Student: What surface does this nanobody cover on its target, the methylated-DNA-[protein]-cysteine S-methyltransferase from Methanomicrobiaceae?
The target is: MHEGSCPFGLWHVHVAWEGDLVSGVCFLRHPASGGVPEQFTRYLAGDVTGLDGLHSVAVEGESLFARIYRAVQEVPYGETTTYGEVARRVGTVPRVVGTAMRLNPTPLVVPCHRVVAKDGPGGFSPSPELKQALLSMEKGKRTY
The starting binder is: EVQLVESGGGLVQAGGSLRLSCVASGIDVEISNLAWYRQPPGNERDWVATIFLEVTLYADSVKGRFTVSRDNAKNTLYLQMNSLEPEDTATYYCWDWNNRIWGQGTLVTVSS

Structure prediction before any mutation:
């Protein structure tokens, strides 16, 4: 298992992985020693295909959460969907989708930031401002 | 408020076994992305094991000797450590990827 971080604005993206399998992603205010897969560096620089080829522990198996995460992975770069639309595709309710987004083990690889509320961006850990920065970057705006 | 509290560390002879516990509050261990790390004296923290839903992953150095598990009714994460070696001497921490918090750690000392 490898670990490291890379910067994104005032945040550092911490990644745990082995080969192409990503097991953890989080955003912290401090760096860790070690680099990350170059796919993360490319993605955070605005490359639409940057994360291609990485896999998440979140999408393995047949649990309801795994099905939700696979549905979210189908949302293309630069696009968004709603909690309700994901719920309809998977056969659940928006509250359960919201819980899955909050508990996503690998943000970015499973792009939960692309799931928004009907009337606004919705929540994102650690901050709504980071979600907005990611969405703006994906629309071609440099936010960091 | 999210808290992680490790226990079960102690002094054990090489070849022995210990089971560590990480009692969680404010999260549900059944659906959380949780990991065990260890920090040998004077060194950086090293990853040991990860559990998320039905997925478990282990560092090569502990495969076959350590088993991560959980008891959902007690909201507790476990690390069963068998065939302990002096190189396993460390403070063991649990980590919650979702909330980005550490427990306070429990010391394991393996003597020859």
């Amino acid at each position: 298992m490898h670990e490291g971080s890379c910067p994104f604005g005032l945040w550092h993206v911490h990644v745990a992985w082995e080969g192409d399998l990503v097991s953890g992603v989080c955003f912290l205010r401090h760096p860790a020693s070690g680099g990350v897969p170059e796919q993360f560096t490319r993605y955070l620089a605005g490359d639409v295909t940057g994360l291609d080829g990485l896999h998440s522990v979140a999408v393995e198996g047949e649990s309801l959460f795994a099905r939700i995460y696979r549905a979210v992975q189908e949302v293309p770069y630069g696009e968004t969907t709603t909690y309700g639309e994901v719920a309809r595709r998977v056969g659940t309710v928006p509250r359960v989708v919201g819980t899955a987004m909050r508990l996503n083990p690998t943000p970015l690889v499973v792009p939960c930031h692309r799931v928004v509320a009907k009337d606004g961006p919705g929540g994102f850990s650690p901050s709504p401002e980071l979600k907005q920065a990611l969405l703006s970057m994906e629309k071609g705006k440099r936010t960091y | 408020e999210v808290q992680l509290v490790e226990s079960g560390g102690g002094l054990v002879q090489a070849g022995g076994s210990l089971r560590l516990s990480c009692v969680a509050s404010g999260i549900d261990v059944e659906i959380s992305n949780l990991a065990w790390y260890r920090q040998p004296p004077g060194n950086e923290r090293d990853w040991v094991a990860t559990i998320f839903l039905e997925v478990t992953l282990y560092a090569d150095s502990v495969k076959g000797r350590f088993t991560v598990s959980r008891d959902n009714a007690k909201n507790t994460l476990y690390l069963q450590m068998n065939s302990l070696e002096p190189e396993d001497t460390a403070t063991y921490y649990c980590w919650d990827w979702n909330n980005r918090i550490w427990g306070q750690g429990t010391l394991v000392t393996v003597s020859s």

Tutor: It covers a largely nonpolar patch, running from strands bearing Ala16 and Cys26 to helices bearing Phe65, Tyr69 and Leu103, with Pro105 in an adjoining loop. Numbering is sequential along each chain, not by an antibody scheme. All structures and binding changes here are computed, not measured.

Student: The binder's Asn98, in CDR3, touches the target's Leu103 and hydrogen-bonds to its backbone. Is the binder improved by arginine in place of Asn98?

Tutor: It appears so, with a large predicted gain, and this becomes the baseline. Arg98 still touches Leu103 but bonds to the backbone of the target's Arg102. Its reach probably outweighs the nearby like charge.

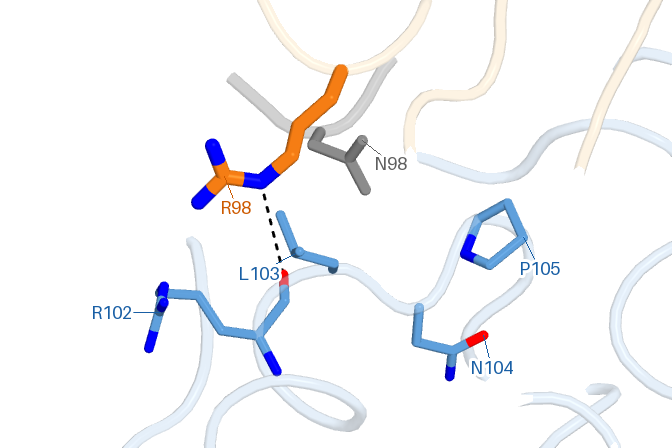
Arginine in place of Asn98 near the target's Arg102 and Leu103, with the old side chain gray, the new orange and target residues blue. Only one of the repeated predictions is pictured each time, with dashes for its possible hydrogen bonds; the description keeps to bonds found in a majority of the models.

Student: Phe52 in CDR2 lies against the target's Val57, Ala58, Tyr69 and Pro105, and Trp97 in CDR3 covers its Ala16 and Gly24 through Cys26. Would methionine in place of Phe52, with tyrosine in place of Trp97, disrupt binding?

Tutor: Yes, severely, the model predicts. No reliable pose emerges. Both mutations shrink a ring surface, but neither can be blamed alone.

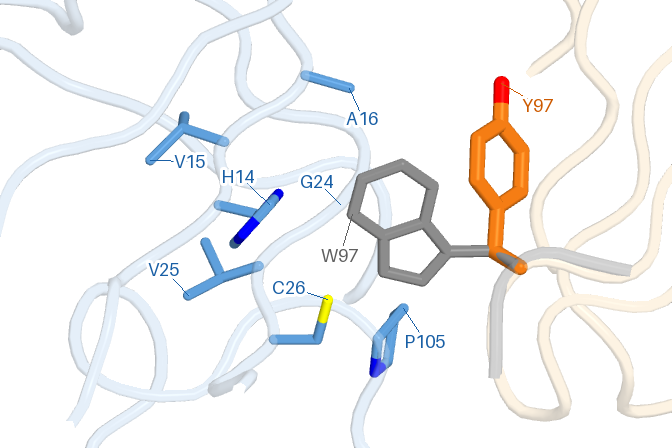
Tyrosine in place of Trp97, laid onto the earlier pose, near the target's Ala16 and Cys26.

Student: Arg100 in CDR3 rests on the target's Cys26. Is histidine in place of Arg100 a gain or a loss?

Tutor: Seemingly a large loss. His100 touches both Cys26 and Leu28, so the contacts don't explain it. Arginine's length or charge may matter.

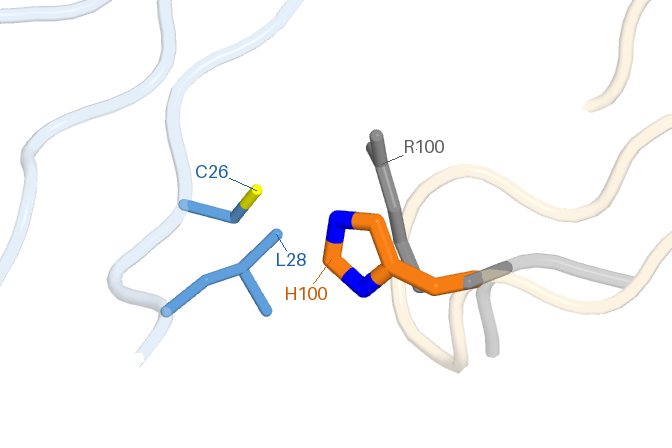
Histidine in place of Arg100, beside the target's Cys26 and Leu28.

Student: Asn33 in CDR1 touches the target's Pro105 and bonds to its Ser23 backbone, while Trp97 covers the strands. With histidine in place of Asn33 and phenylalanine in place of Trp97, is binding tighter or looser?

Tutor: Much looser, by prediction, and the binder cannot be placed with confidence. Either mutation could be responsible.

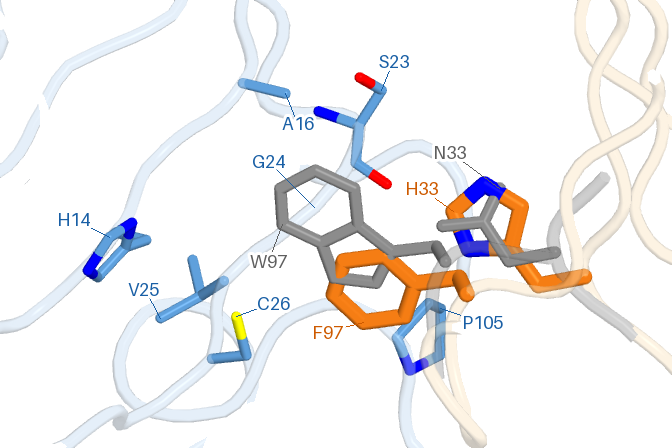
Phenylalanine in place of Trp97 and histidine in place of Asn33, near the target's Ser23, Cys26 and Pro105.

Student: The binder's Leu57, in CDR2, meets the target's Leu21. Does lysine in place of Leu57 improve things?

Tutor: It appears not; predicted binding worsens greatly. Lys57 keeps Leu21 and forms a salt bridge with the target's Glu60, but the binder's Ile31 loses the target's Phe65, and Phe52 loses the target's Val57. The charge pair may come at the expense of nonpolar fit.

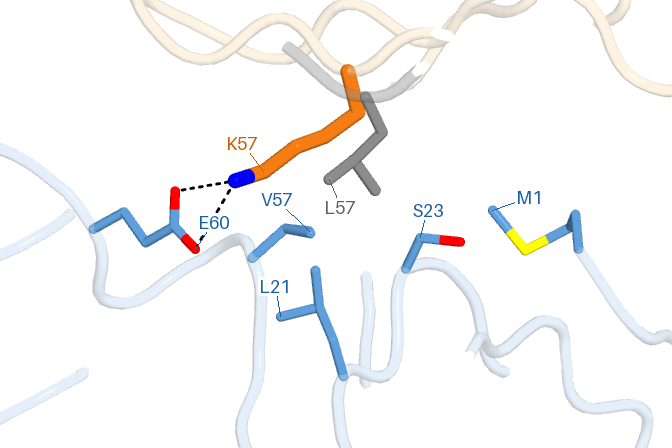
Lysine in place of Leu57, near the target's Leu21 and Glu60.

Student: Would phenylalanine in place of Leu57, at that same Leu21 contact, disrupt binding?

Tutor: Yes, a large loss is predicted, with no trustworthy pose. Since lysine also fares badly, leucine's compact nonpolar shape probably suits this spot.

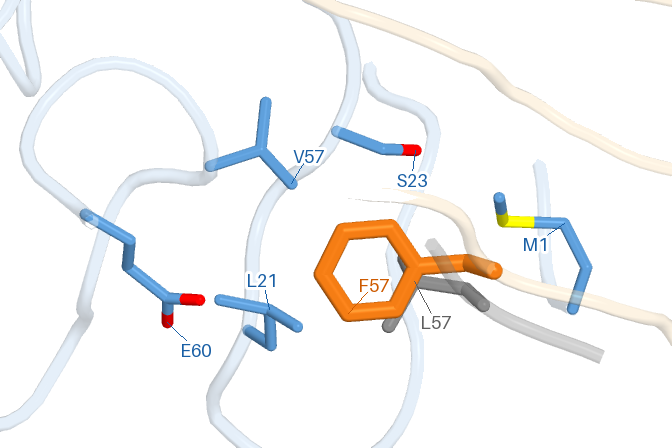
Phenylalanine in place of Leu57, near the target's Leu21 and Val57.

Student: Asn33 still meets Ser23 and Pro105, and Val55 in CDR2 touches the target's Val57 and Glu60. Is leucine in place of Asn33, with alanine in place of Val55, a gain or a loss?

Tutor: Seemingly a gain, and the baseline now takes both. Leu33 gives up the hydrogen bond but stays on Pro105, Ala55 keeps valine's partners, and the binder's Leu57 reaches the target's Val57. Leucine may suit the proline ring, though this mutant cannot divide the credit.

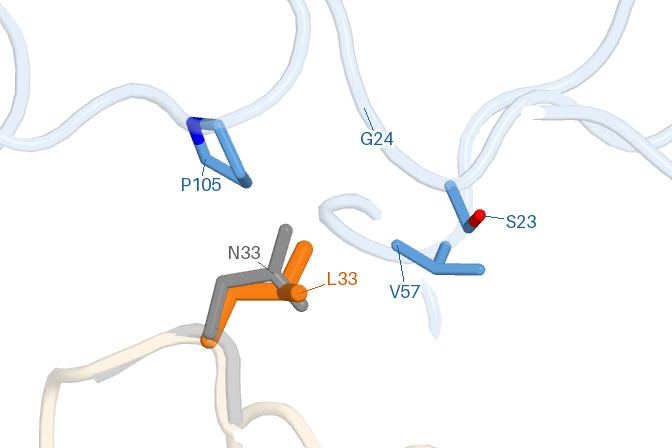
Leucine in place of Asn33, near the target's Ser23 and Pro105.

Student: Leu53 in CDR2 sits against the target's Phe65 and Ala66. Does phenylalanine in place of Leu53 bind more tightly or more loosely?

Tutor: Far more loosely, the model suggests. Phe53 keeps Phe65 but trades Ala66 for Ser63, and the binder's Leu57 and Arg98 each lose a contact. The ring may be too bulky to settle against this helix.

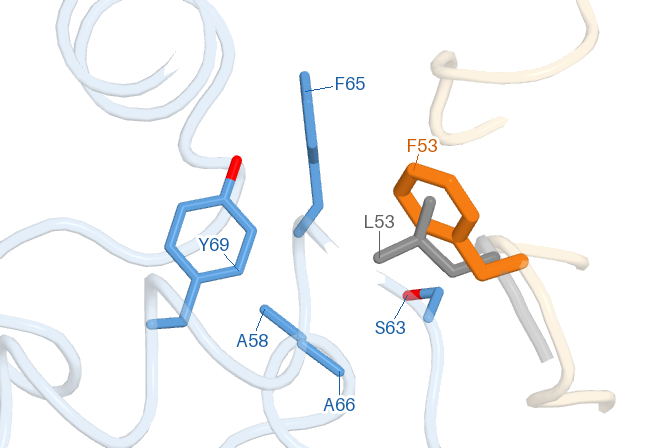
Phenylalanine in place of Leu53, near the target's Ser63, Phe65 and Ala66.

Student: Is the binder improved by lysine in place of Arg100, which leans on Cys26?

Tutor: It appears not; predicted binding weakens. Lys100 only grazes Cys26. Charge alone seems insufficient, and given histidine's result, arginine's long side chain and flat, charged tip may work together.

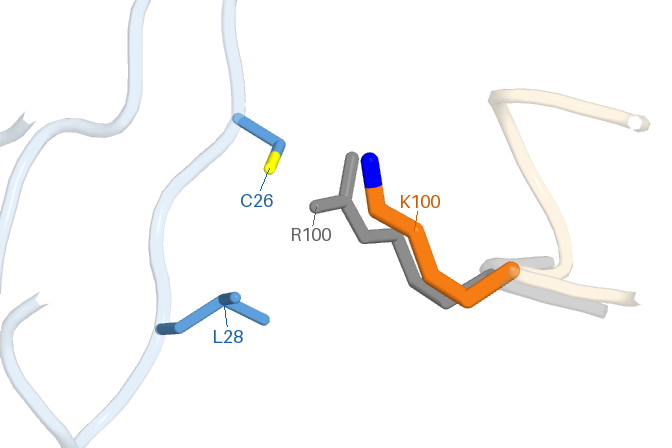
Lysine in place of Arg100, near the target's Cys26 and Leu28.

Student: Would isoleucine in place of Trp97, over Ala16 and Gly24 through Cys26, disrupt binding?

Tutor: Yes, badly, by prediction, leaving the pose uncertain. Small target residues like alanine and glycine offer a flat floor that a broad indole probably covers better than anything smaller.

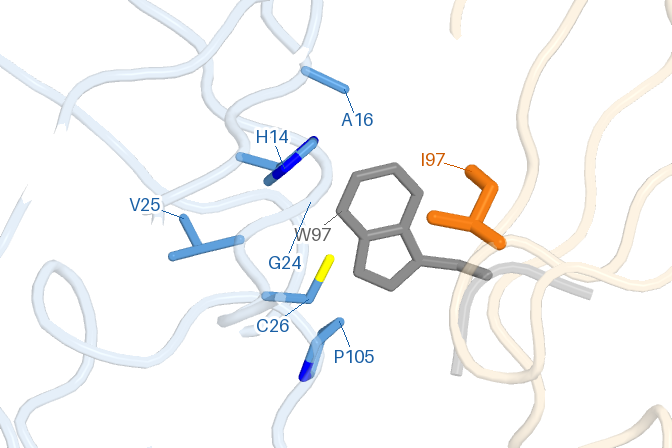
Isoleucine in place of Trp97, near the target's Ala16, Gly24 and Cys26.

Student: Phe52 now touches the target's Ala58, Tyr69 and Pro105. Is lysine in place of Phe52 a gain or a loss?

Tutor: Seemingly a heavy loss, with no dependable pose. It likely swaps a well-fitted ring for a charge in nonpolar surroundings.

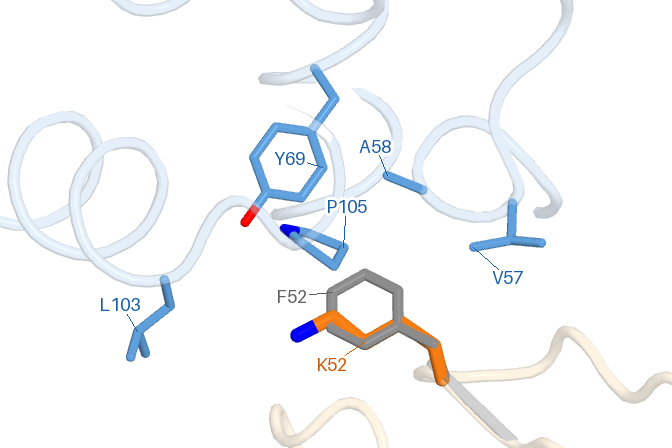
Lysine in place of Phe52, laid onto the earlier pose, near the target's Ala58, Tyr69 and Pro105.

Student: Leu33 rests on Pro105, and Leu53 on Phe65 and Ala66. With glutamate in place of Leu33 and lysine in place of Leu53, is binding tighter or looser?

Tutor: Much looser in the model, which finds no convincing arrangement. Burying either charge could be costly, but their effects can't be separated.

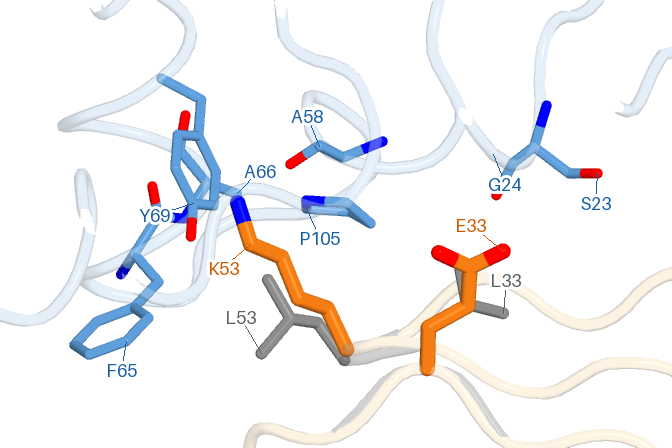
Lysine in place of Leu53 and glutamate in place of Leu33, laid onto the earlier pose, near the target's Phe65 and Pro105.

Student: Ala55 touches the target's Val57 and Glu60. Is the binder improved by valine in place of Ala55?

Tutor: It appears not; predicted binding hardly changes, so alanine stays. Valine has the same partners. This reversal suggests that Leu33 supplies the paired mutant's gain.

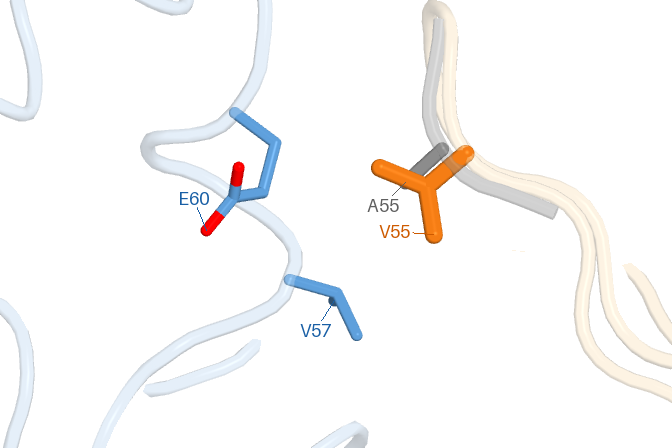
Valine in place of Ala55, beside the target's Val57 and Glu60.

Student: Would tyrosine in place of Phe52, among Ala58, Tyr69 and Pro105, disrupt binding?

Tutor: No, predicted binding looks undisturbed, and phenylalanine stays. Tyr52 keeps those contacts, adds the target's Val57 and hydrogen-bonds to Tyr69, for no net benefit. The shared six-membered ring is probably what counts.

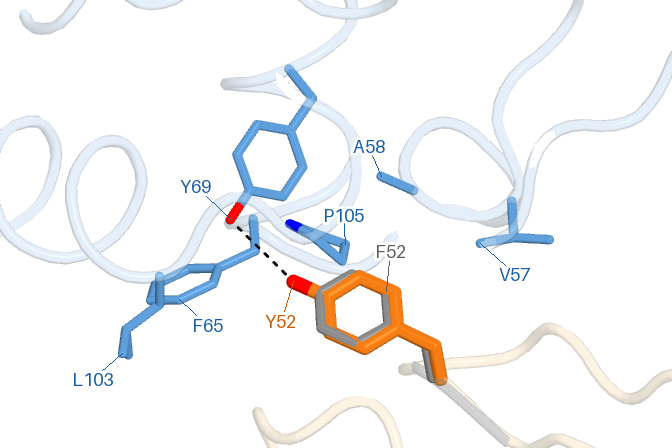
Tyrosine in place of Phe52, near the target's Val57, Ala58, Tyr69 and Pro105.

Student: Leu33 and Phe52 both touch Pro105. Is phenylalanine in place of Leu33, with tryptophan in place of Phe52, a gain or a loss?

Tutor: Seemingly a large loss, and no pose is credible. Two bigger side chains may crowd the proline, though one alone might be at fault.

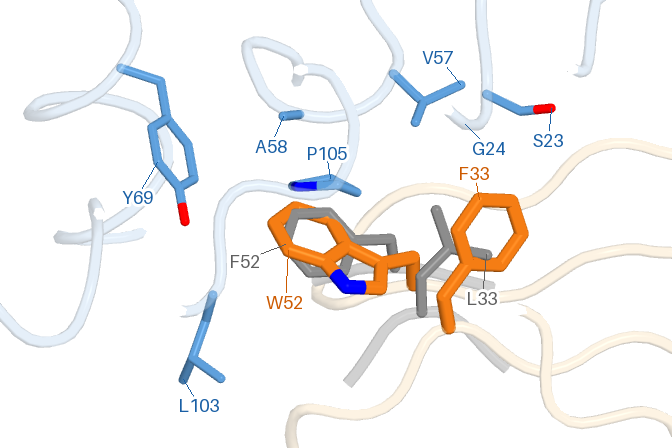
Tryptophan in place of Phe52 and phenylalanine in place of Leu33, near the target's Tyr69 and Pro105.

Student: Arg98 lies along the target's Arg102 and Leu103, bonding to the Arg102 backbone. Does glutamine in place of Arg98 bind more tightly or more loosely?

Tutor: More loosely, by prediction. Gln98 touches Leu103 and bonds to its backbone, as asparagine does, but loses Arg102. Relieving the like charge apparently doesn't repay the shorter reach.

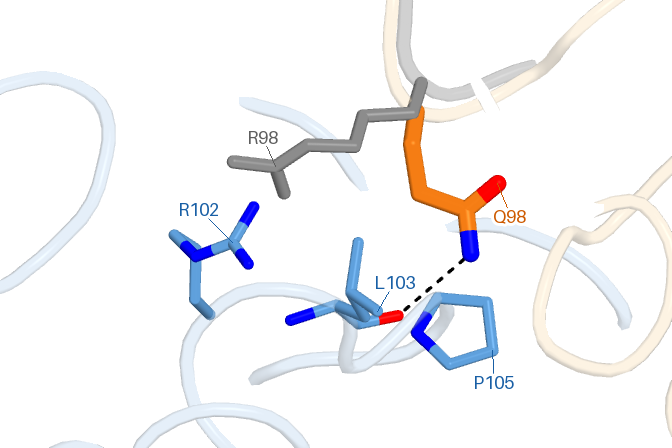
Glutamine in place of Arg98, near the target's Arg102 and Leu103.

Student: Ile31 in CDR1 touches the target's Phe65 and Leu103. Is the binder improved by phenylalanine in place of Ile31?

Tutor: It appears so, and this predicted gain makes it the baseline. Phe31 keeps only Phe65, while Leu33 picks up the target's Ser23. Contact between the two aromatic rings may be the advantage.

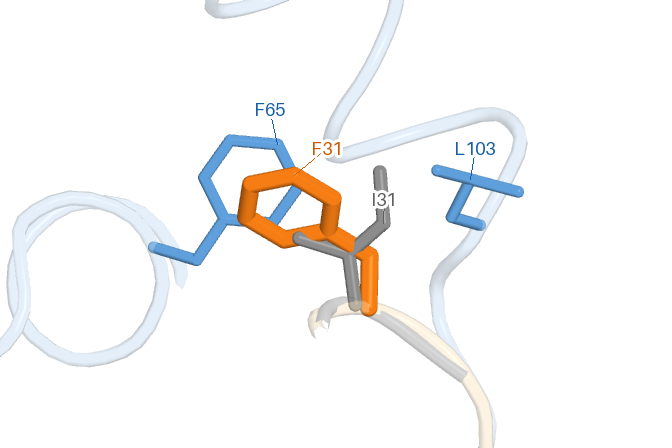
Phenylalanine in place of Ile31, near the target's Phe65 and Leu103.

Student: In this baseline Arg98 lies against Arg102 and Leu103 without the hydrogen bond. Would isoleucine in place of Arg98 disrupt binding?

Tutor: Yes, predicted binding weakens. Ile98 merely brushes the target's Leu103, Asn104 and Pro105. Like the two amides, it seems too short to reach Arg102.

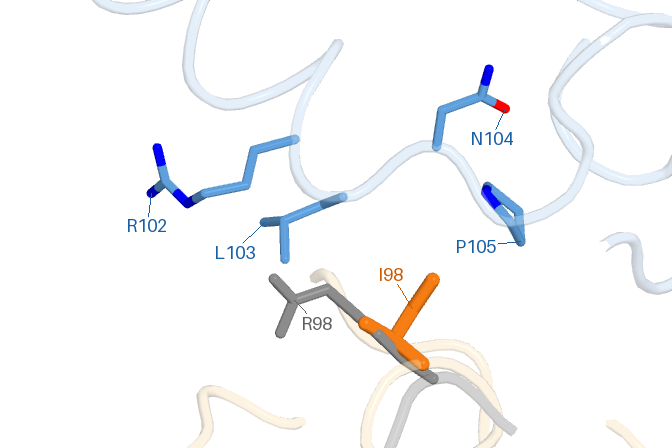
Isoleucine in place of Arg98, near the target's Arg102, Leu103, Asn104 and Pro105.

Student: Which design comes out best?

Tutor: The one carrying Phe31, Leu33, Ala55 and Arg98. It has a confidently modelled interface and is predicted to bind far better than the start.
Its sequence is: EVQLVESGGGLVQAGGSLRLSCVASGIDVEFSLLAWYRQPPGNERDWVATIFLEATLYADSVKGRFTVSRDNAKNTLYLQMNSLEPEDTATYYCWDWRNRIWGQGTLVTVSS

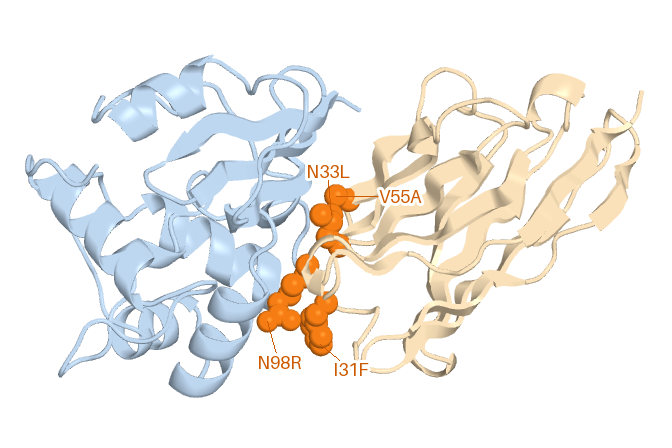
The final complex, with the target pale blue, the binder pale orange and side chains that differ from the start as orange spheres.

Student: What does this target want from a binder?

Tutor: The predictions favor closely fitted nonpolar side chains: tryptophan at binder position 97 over the strands, phenylalanine or tyrosine at 52 by the target's Tyr69 and Pro105, and phenylalanine at 31 against its Phe65. Leucine suits 33, 53 and 57, while 55 accepts alanine or valine. Arginine is preferred at 98, along the target's Arg102, and at 100, where in the best design it touches Cys26 and forms a salt bridge with the target's Glu3.

They disfavor shrinking Trp97, replacing either arginine, lysine at 52 or 57, and phenylalanine at 53 or 57. An added hydrogen bond or salt bridge does not by itself bring a predicted gain.